The target is a DUF2188 domain-containing protein from Alphaproteobacteria.

Target sequence: MSTAGKQIVVEGHSFEIMTQQQGSTWSVEVVNSAKTAFAFDPTFKSEEDAIAHASDALQSTDINTYLG

Starting minibinder sequence: MLLLEKEAIVEDKNGEVYTVLVRRWDDRIRAYAALSNEETRILEVERNVIRFMIKGFPFEAVIEDGKVRIYPIPEGNQ

Predicted complex (target, then binder):
Amino acid sequence: MSTAGKQIVVEGHSFEIMTQQQGSTWSVEVVNSAKTAFAFDPTFKSEEDAIAHASDALQSTDINTYLG
Amino acid sequence: MLLLEKEAIVEDKNGEVYTVLVRRWDDRIRAYAALSNEETRILEVERNVIRFMIKGFPFEAVIEDGKVRIYPIPEGNQ
């Protein structure tokens, strides 16, 4: 099960943040403009926490980590 | 609908150890670097195989008979 993602632009690059609930936890992935997905450890207790973590990672890491 | 969820331990060429959680649904497979702050880069997904990277190191997880085996992929292979 997946949901339509939240859009974010970082340093001119577009990403989609997509969340999914599994049981009592949430997982999150970011999808770049090339359709490459990056998945984060699925330990979040809420969708808001998952989105915040993904957003923070995109904004605090060398953006080239998430390109291509 | 989640069909399988299994963990396996892998080691990269530098000796760093990861716990990888593999989840399979009706229509997709995902791999996560569980219990760490590392994300996985999803490279390729097939019917029973997912290829992914952790910190630039590539791995392949194969699902067979409800079990998961995870192997590092040698660098330089395509």

Every structure and binding outcome described here was predicted by computation, not measured.

The first candidate, R23E+Y32F+A34L, came out far behind the start in the prediction. The binder's Arg23 had rested against target Gln22 and Pro42, and its Tyr32 against target Ala39 and Pro42, while its Ala34 only grazed target Asp41. The variant could not be placed reliably, and no single replacement could be blamed.

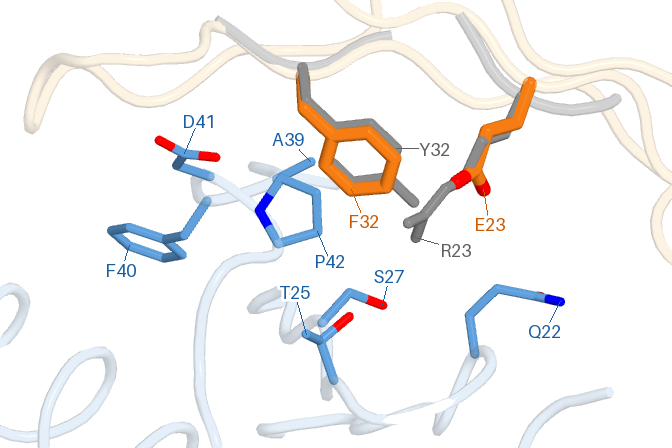
Y32F and R23E are overlaid on the earlier pose near target Gln22, Ala39 and Pro42, with old side chains gray, new ones orange and target residues blue. These views use one predicted model apiece and draw its polar contacts as dashes; a bond that most other predictions lack is treated as absent in the text.

A31G, in the binder's third strand, was predicted to destabilize the complex severely. Ala31 had made only marginal contact with target Ala39, and the variant had no dependable pose, so contacts explained little. Glycine's flexibility may have weakened the strand.

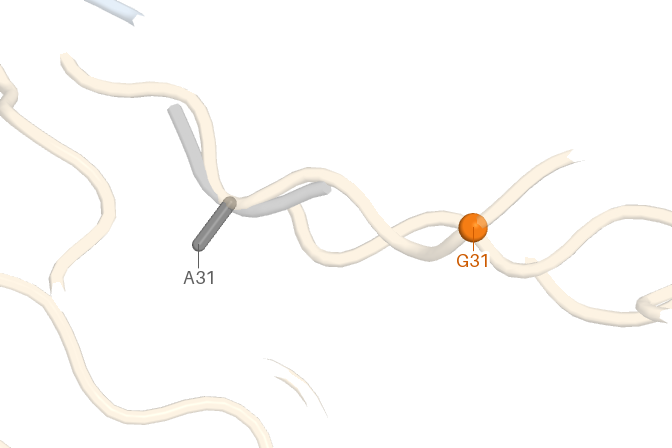
A31G is overlaid on the earlier pose, with no target residue close enough to draw.

A34L alone was far superior by the score and became the best design so far. Where alanine in this binder loop had skimmed target Asp41, leucine settled against target Pro42. Its longer nonpolar side chain plausibly covered a proline ring that alanine could not reach.

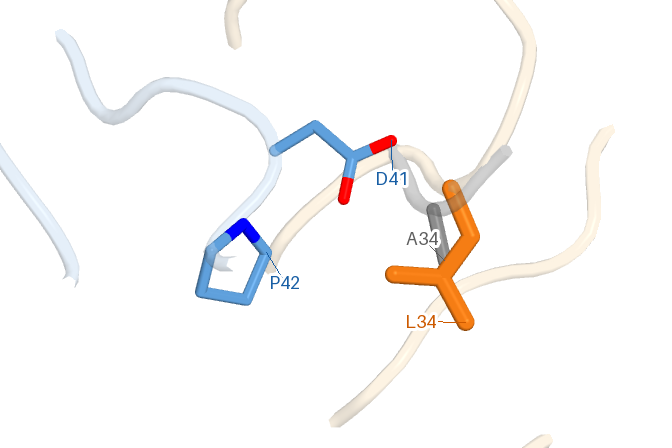
A34L is shown beside target Asp41 and Pro42.

Added to the Leu34 design, R23E+Y32R+R41I came out far behind in the prediction. Besides changing both binder strand residues that met target Pro42, it removed Arg41, which had lain against target Thr36 and Phe38 and hydrogen-bonded to the backbone of target Leu67 and Gly68. An isoleucine side chain cannot donate such bonds, but with no trustworthy pose the cause remained open.

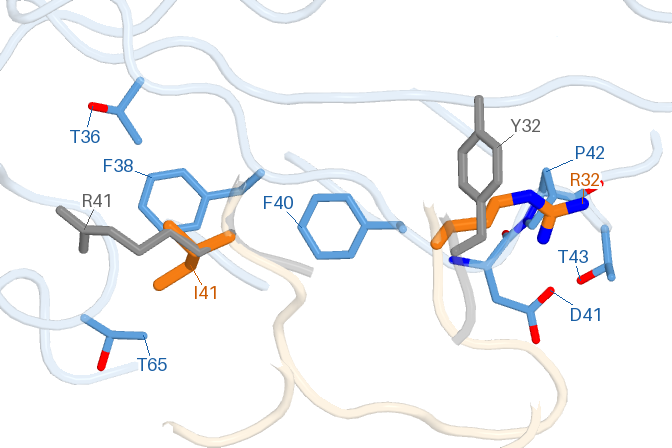
R41I and Y32R are overlaid on the earlier pose near target Thr36, Phe38 and Pro42.

T40W was greatly inferior by the score. Thr40, in the binder's fourth strand, had paired backbone to backbone with target Ala39 and also bonded to that backbone through its side chain. No credible arrangement emerged for tryptophan, which lacks the hydroxyl and may have been too bulky beside the paired strands.

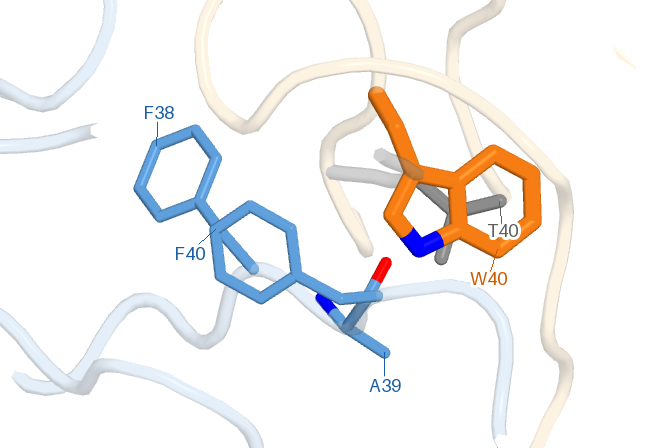
T40W is overlaid on the earlier pose beside target Phe38, Ala39 and Phe40.

The prediction put L34I+E39P+R41P far behind the best design so far. Binder Ile34 met target Asp41 instead of Pro42, which binder Leu21 now touched, and binder Leu35 lost its backbone hydrogen bond to Asp41. Binder Pro39 kept glutamate's contacts with target Phe38, Phe40 and Tyr66, though not the hydrogen bond to Tyr66. Of arginine's partners, binder Pro41 retained only target Phe38. Proline suits strands poorly, making R41P a reasonable but unproven suspect.

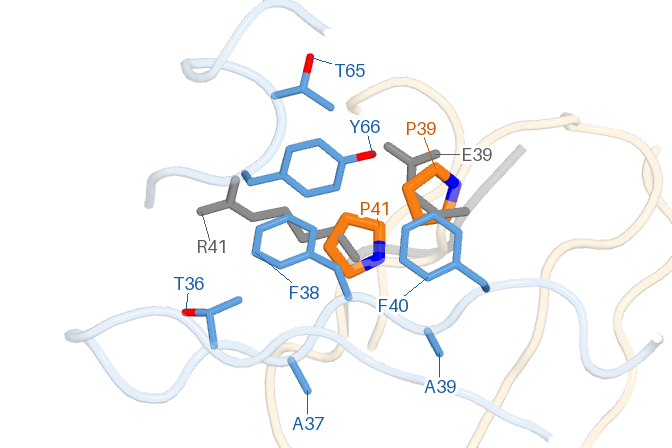
E39P and R41P appear with target Thr36, Phe38, Phe40 and Tyr66.

L35G+E39P+K67E was predicted to stabilize the complex, and all three replacements joined Leu34 in the best design so far. In the binder's loop, Pro39 nestled against target Phe38, Phe40 and Tyr66 and added Ala39, while Gly35 preserved the backbone bond to target Asp41. Binder Leu34 eased away from target Pro42, and binder position 67 made no lasting contact before or after. An aromatic patch may suit proline better than charged glutamate, although the gain belonged to the set.

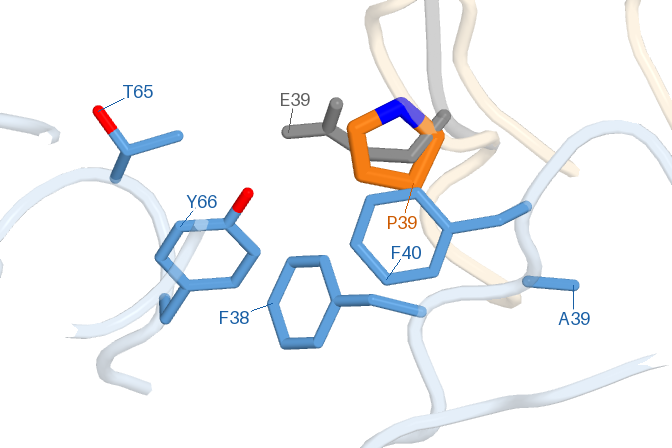
E39P is shown among target Phe38, Ala39, Phe40 and Tyr66.

On this new background, P39K came out about level in the prediction. Lysine lost contact with target Ala39 but still lay against target Phe38, Phe40 and Tyr66, perhaps using its methylene groups in place of the proline ring. The binder kept Pro39.

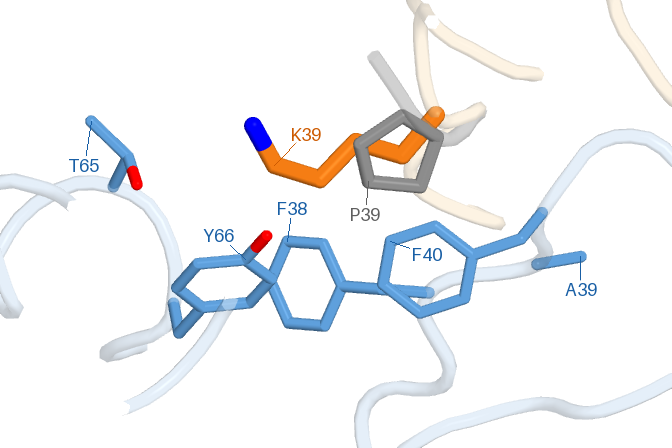
P39K is shown among target Phe38, Ala39, Phe40 and Tyr66.

By the score, R30Y+A31P+R41K was far inferior. Binder position 30 traded a salt bridge with target Glu29 for a hydrogen bond to target Gln20, and Lys41 lost arginine's bond to target Gly68. Nearby contacts shifted: binder Arg28 took over the salt bridge, while binder Leu2 left target Gln22 and binder Arg23 left target Pro42. Binder Pro31 hardly met the target but, lacking a backbone amide hydrogen, may have disrupted its own strand. These effects could not be separated.

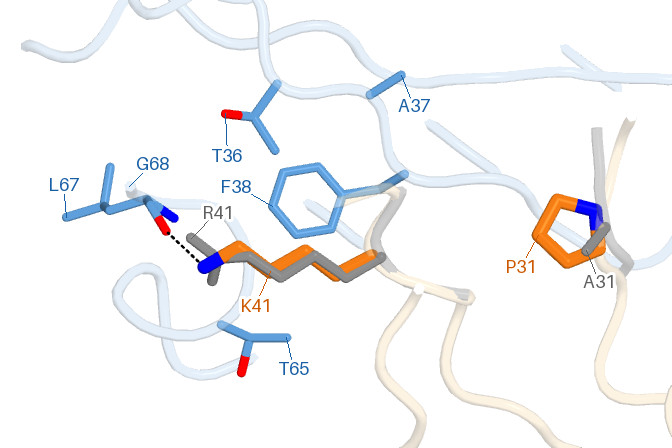
R41K and A31P appear with target Thr36, Phe38, Leu67 and Gly68.

T40M was predicted to destabilize the complex greatly. Methionine kept the backbone pairing with target Ala39 but lost threonine's additional hydrogen bond, and binder Pro39 slipped off target Phe38. New contacts, from binder Tyr32 to target Ser27 and binder Leu34 to target Pro42, evidently did not compensate. Together with T40W, this suggested a need for a compact, hydrogen-bonding side chain.

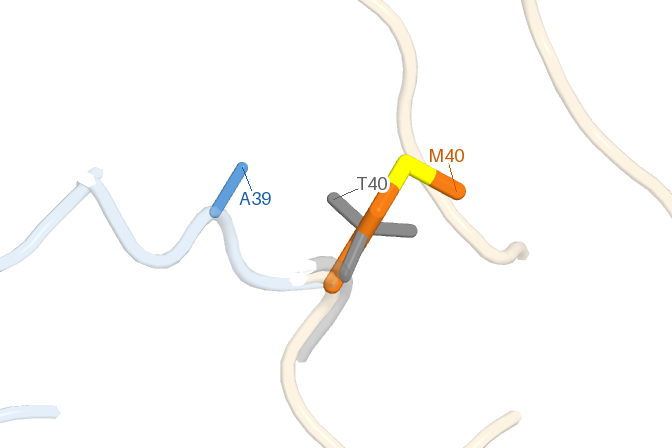
T40M is shown next to target Ala39.

W25Y, in the binder's second strand, left the score essentially unchanged and was not adopted. Like tryptophan, tyrosine leaned on target Gln20 and hydrogen-bonded to target Gln22, consistent with both offering an aromatic face and a polar group.

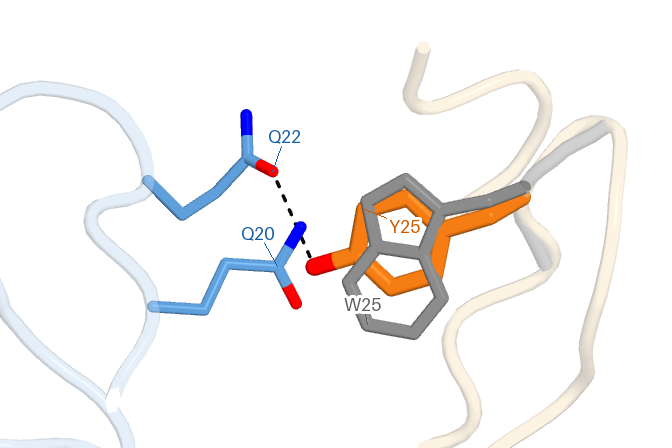
W25Y is shown with target Gln20 and Gln22.

L34Y came out behind in the prediction. Leucine by now only brushed target Asp41 and Pro42, whereas tyrosine pressed against both and against target Thr43. Binder Tyr32 also gained contact with Asp41, but binder Gly35 lost its backbone bond to that residue. Accommodating the larger ring may have displaced the loop, at a cost the extra contact did not repay.

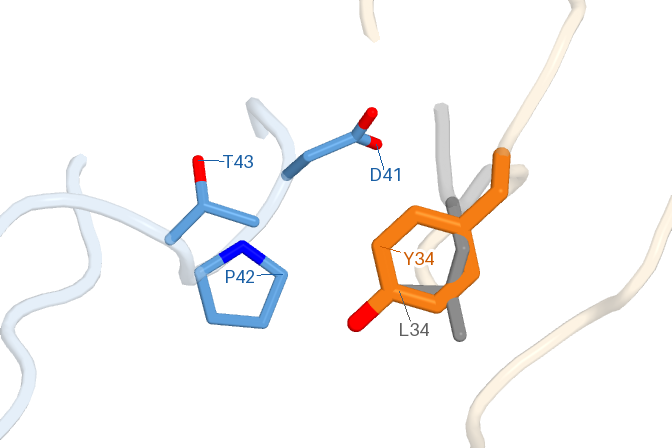
L34Y appears beside target Asp41, Pro42 and Thr43.

The candidate R30K+N37Y+P39V was inferior by the score. Lys30 maintained the salt bridge with target Glu29, Val39 kept proline's partners, and Tyr37, in the binder's loop, made fuller contact with target His53 than asparagine had. However, hydrogen bonds from binder Arg28 to target Gln20 and from binder Arg41 to target Leu67 disappeared. Those indirect losses may have mattered, but could not be traced to one replacement.

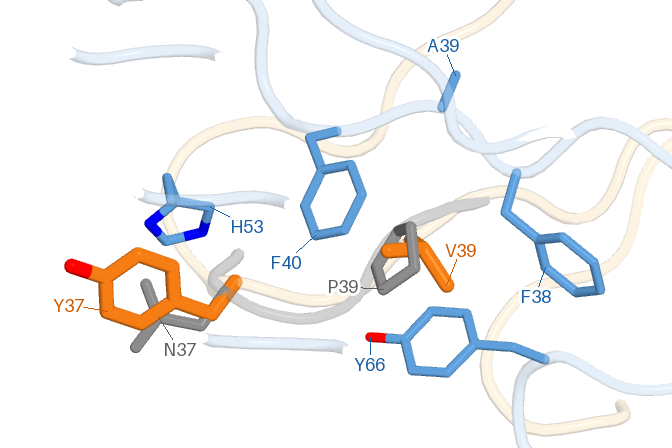
P39V and N37Y appear with target Phe38, Phe40, His53 and Tyr66.

W25F was predicted neither to stabilize nor to destabilize the complex appreciably, and Trp25 stayed. Phenylalanine still rested on target Gln20 but could not hydrogen-bond to target Gln22, suggesting that this bond contributed little.

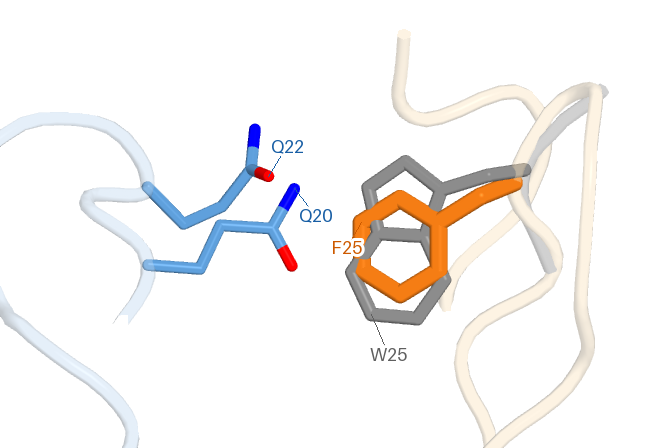
W25F is shown with target Gln20 and Gln22.

With R30M+Y32L+T40S, the design fell far behind in the prediction. The binder gave up the charge that had paired with target Glu29, the ring that had covered target Ala39 and Pro42, and threonine's strand-favoring branch, although serine retained a hydroxyl. Its position on the target was too uncertain to reveal which loss mattered.

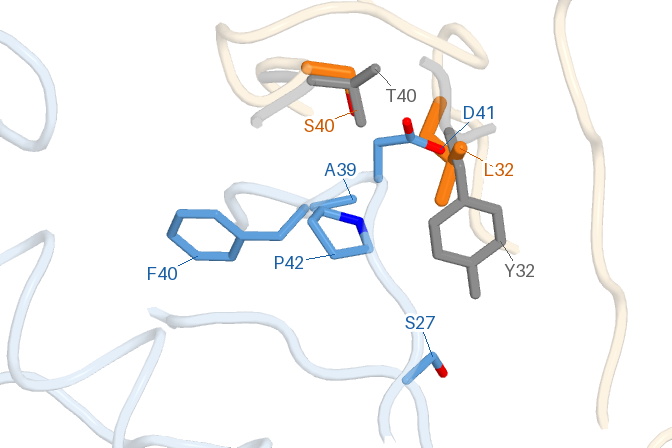
Y32L and T40S are overlaid on the earlier pose near target Ser27, Ala39 and Pro42.

R28T, in the binder's third strand, scored about the same as the best design so far and was not carried forward. Arginine's hydrogen bond to target Gln20 vanished and threonine found no persistent partner, so that bond appeared dispensable on its own.

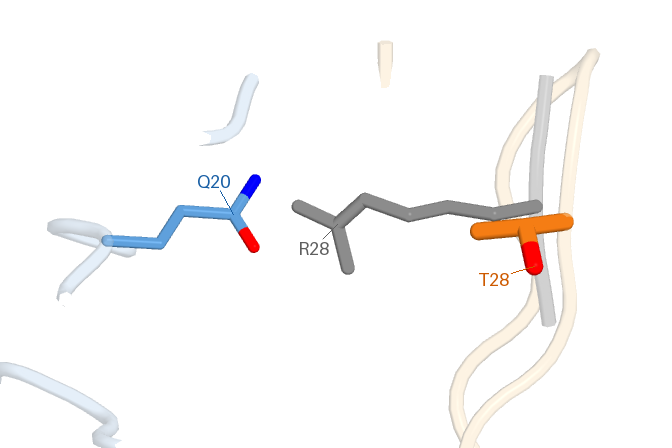
R28T is shown near target Gln20.

The best design overall carried A34L+L35G+E39P+K67E. It came out far ahead of the start in the prediction, with a confidently modelled interface.

Final sequence: MLLLEKEAIVEDKNGEVYTVLVRRWDDRIRAYALGSNEPTRILEVERNVIRFMIKGFPFEAVIEDGEVRIYPIPEGNQ

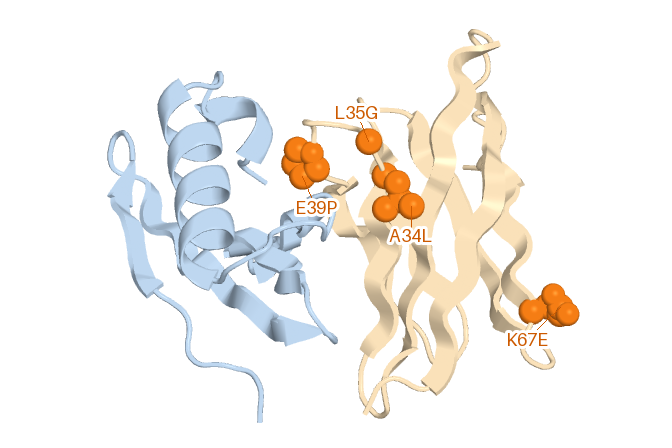
The final complex is shown with the target pale blue, the binder pale orange and side chains that differ from the start as orange spheres.

The predictions favored a binder whose fourth strand paired with the target, joining the backbones of binder Thr40 and Ile42 to target Ala39 and Ala37. Threonine was preferred at position 40. Arginine at 41 reached the target's C-terminal backbone, binder Arg23 and Tyr32 met target Pro42, and binder Arg30 paired with target Glu29. These all seemed worth keeping, although they were only replaced in combinations.

In the binder's loop, the predictions favored leucine over alanine or tyrosine at 34, a backbone bond from 35 to target Asp41, and proline or lysine at 39 against target Phe38, Phe40 and Tyr66. Binder position 25 accepted every aromatic tried, and 28 did not require arginine. The changes to avoid were large side chains at 40, glycine at 31 and, less certainly, proline within the interface strands.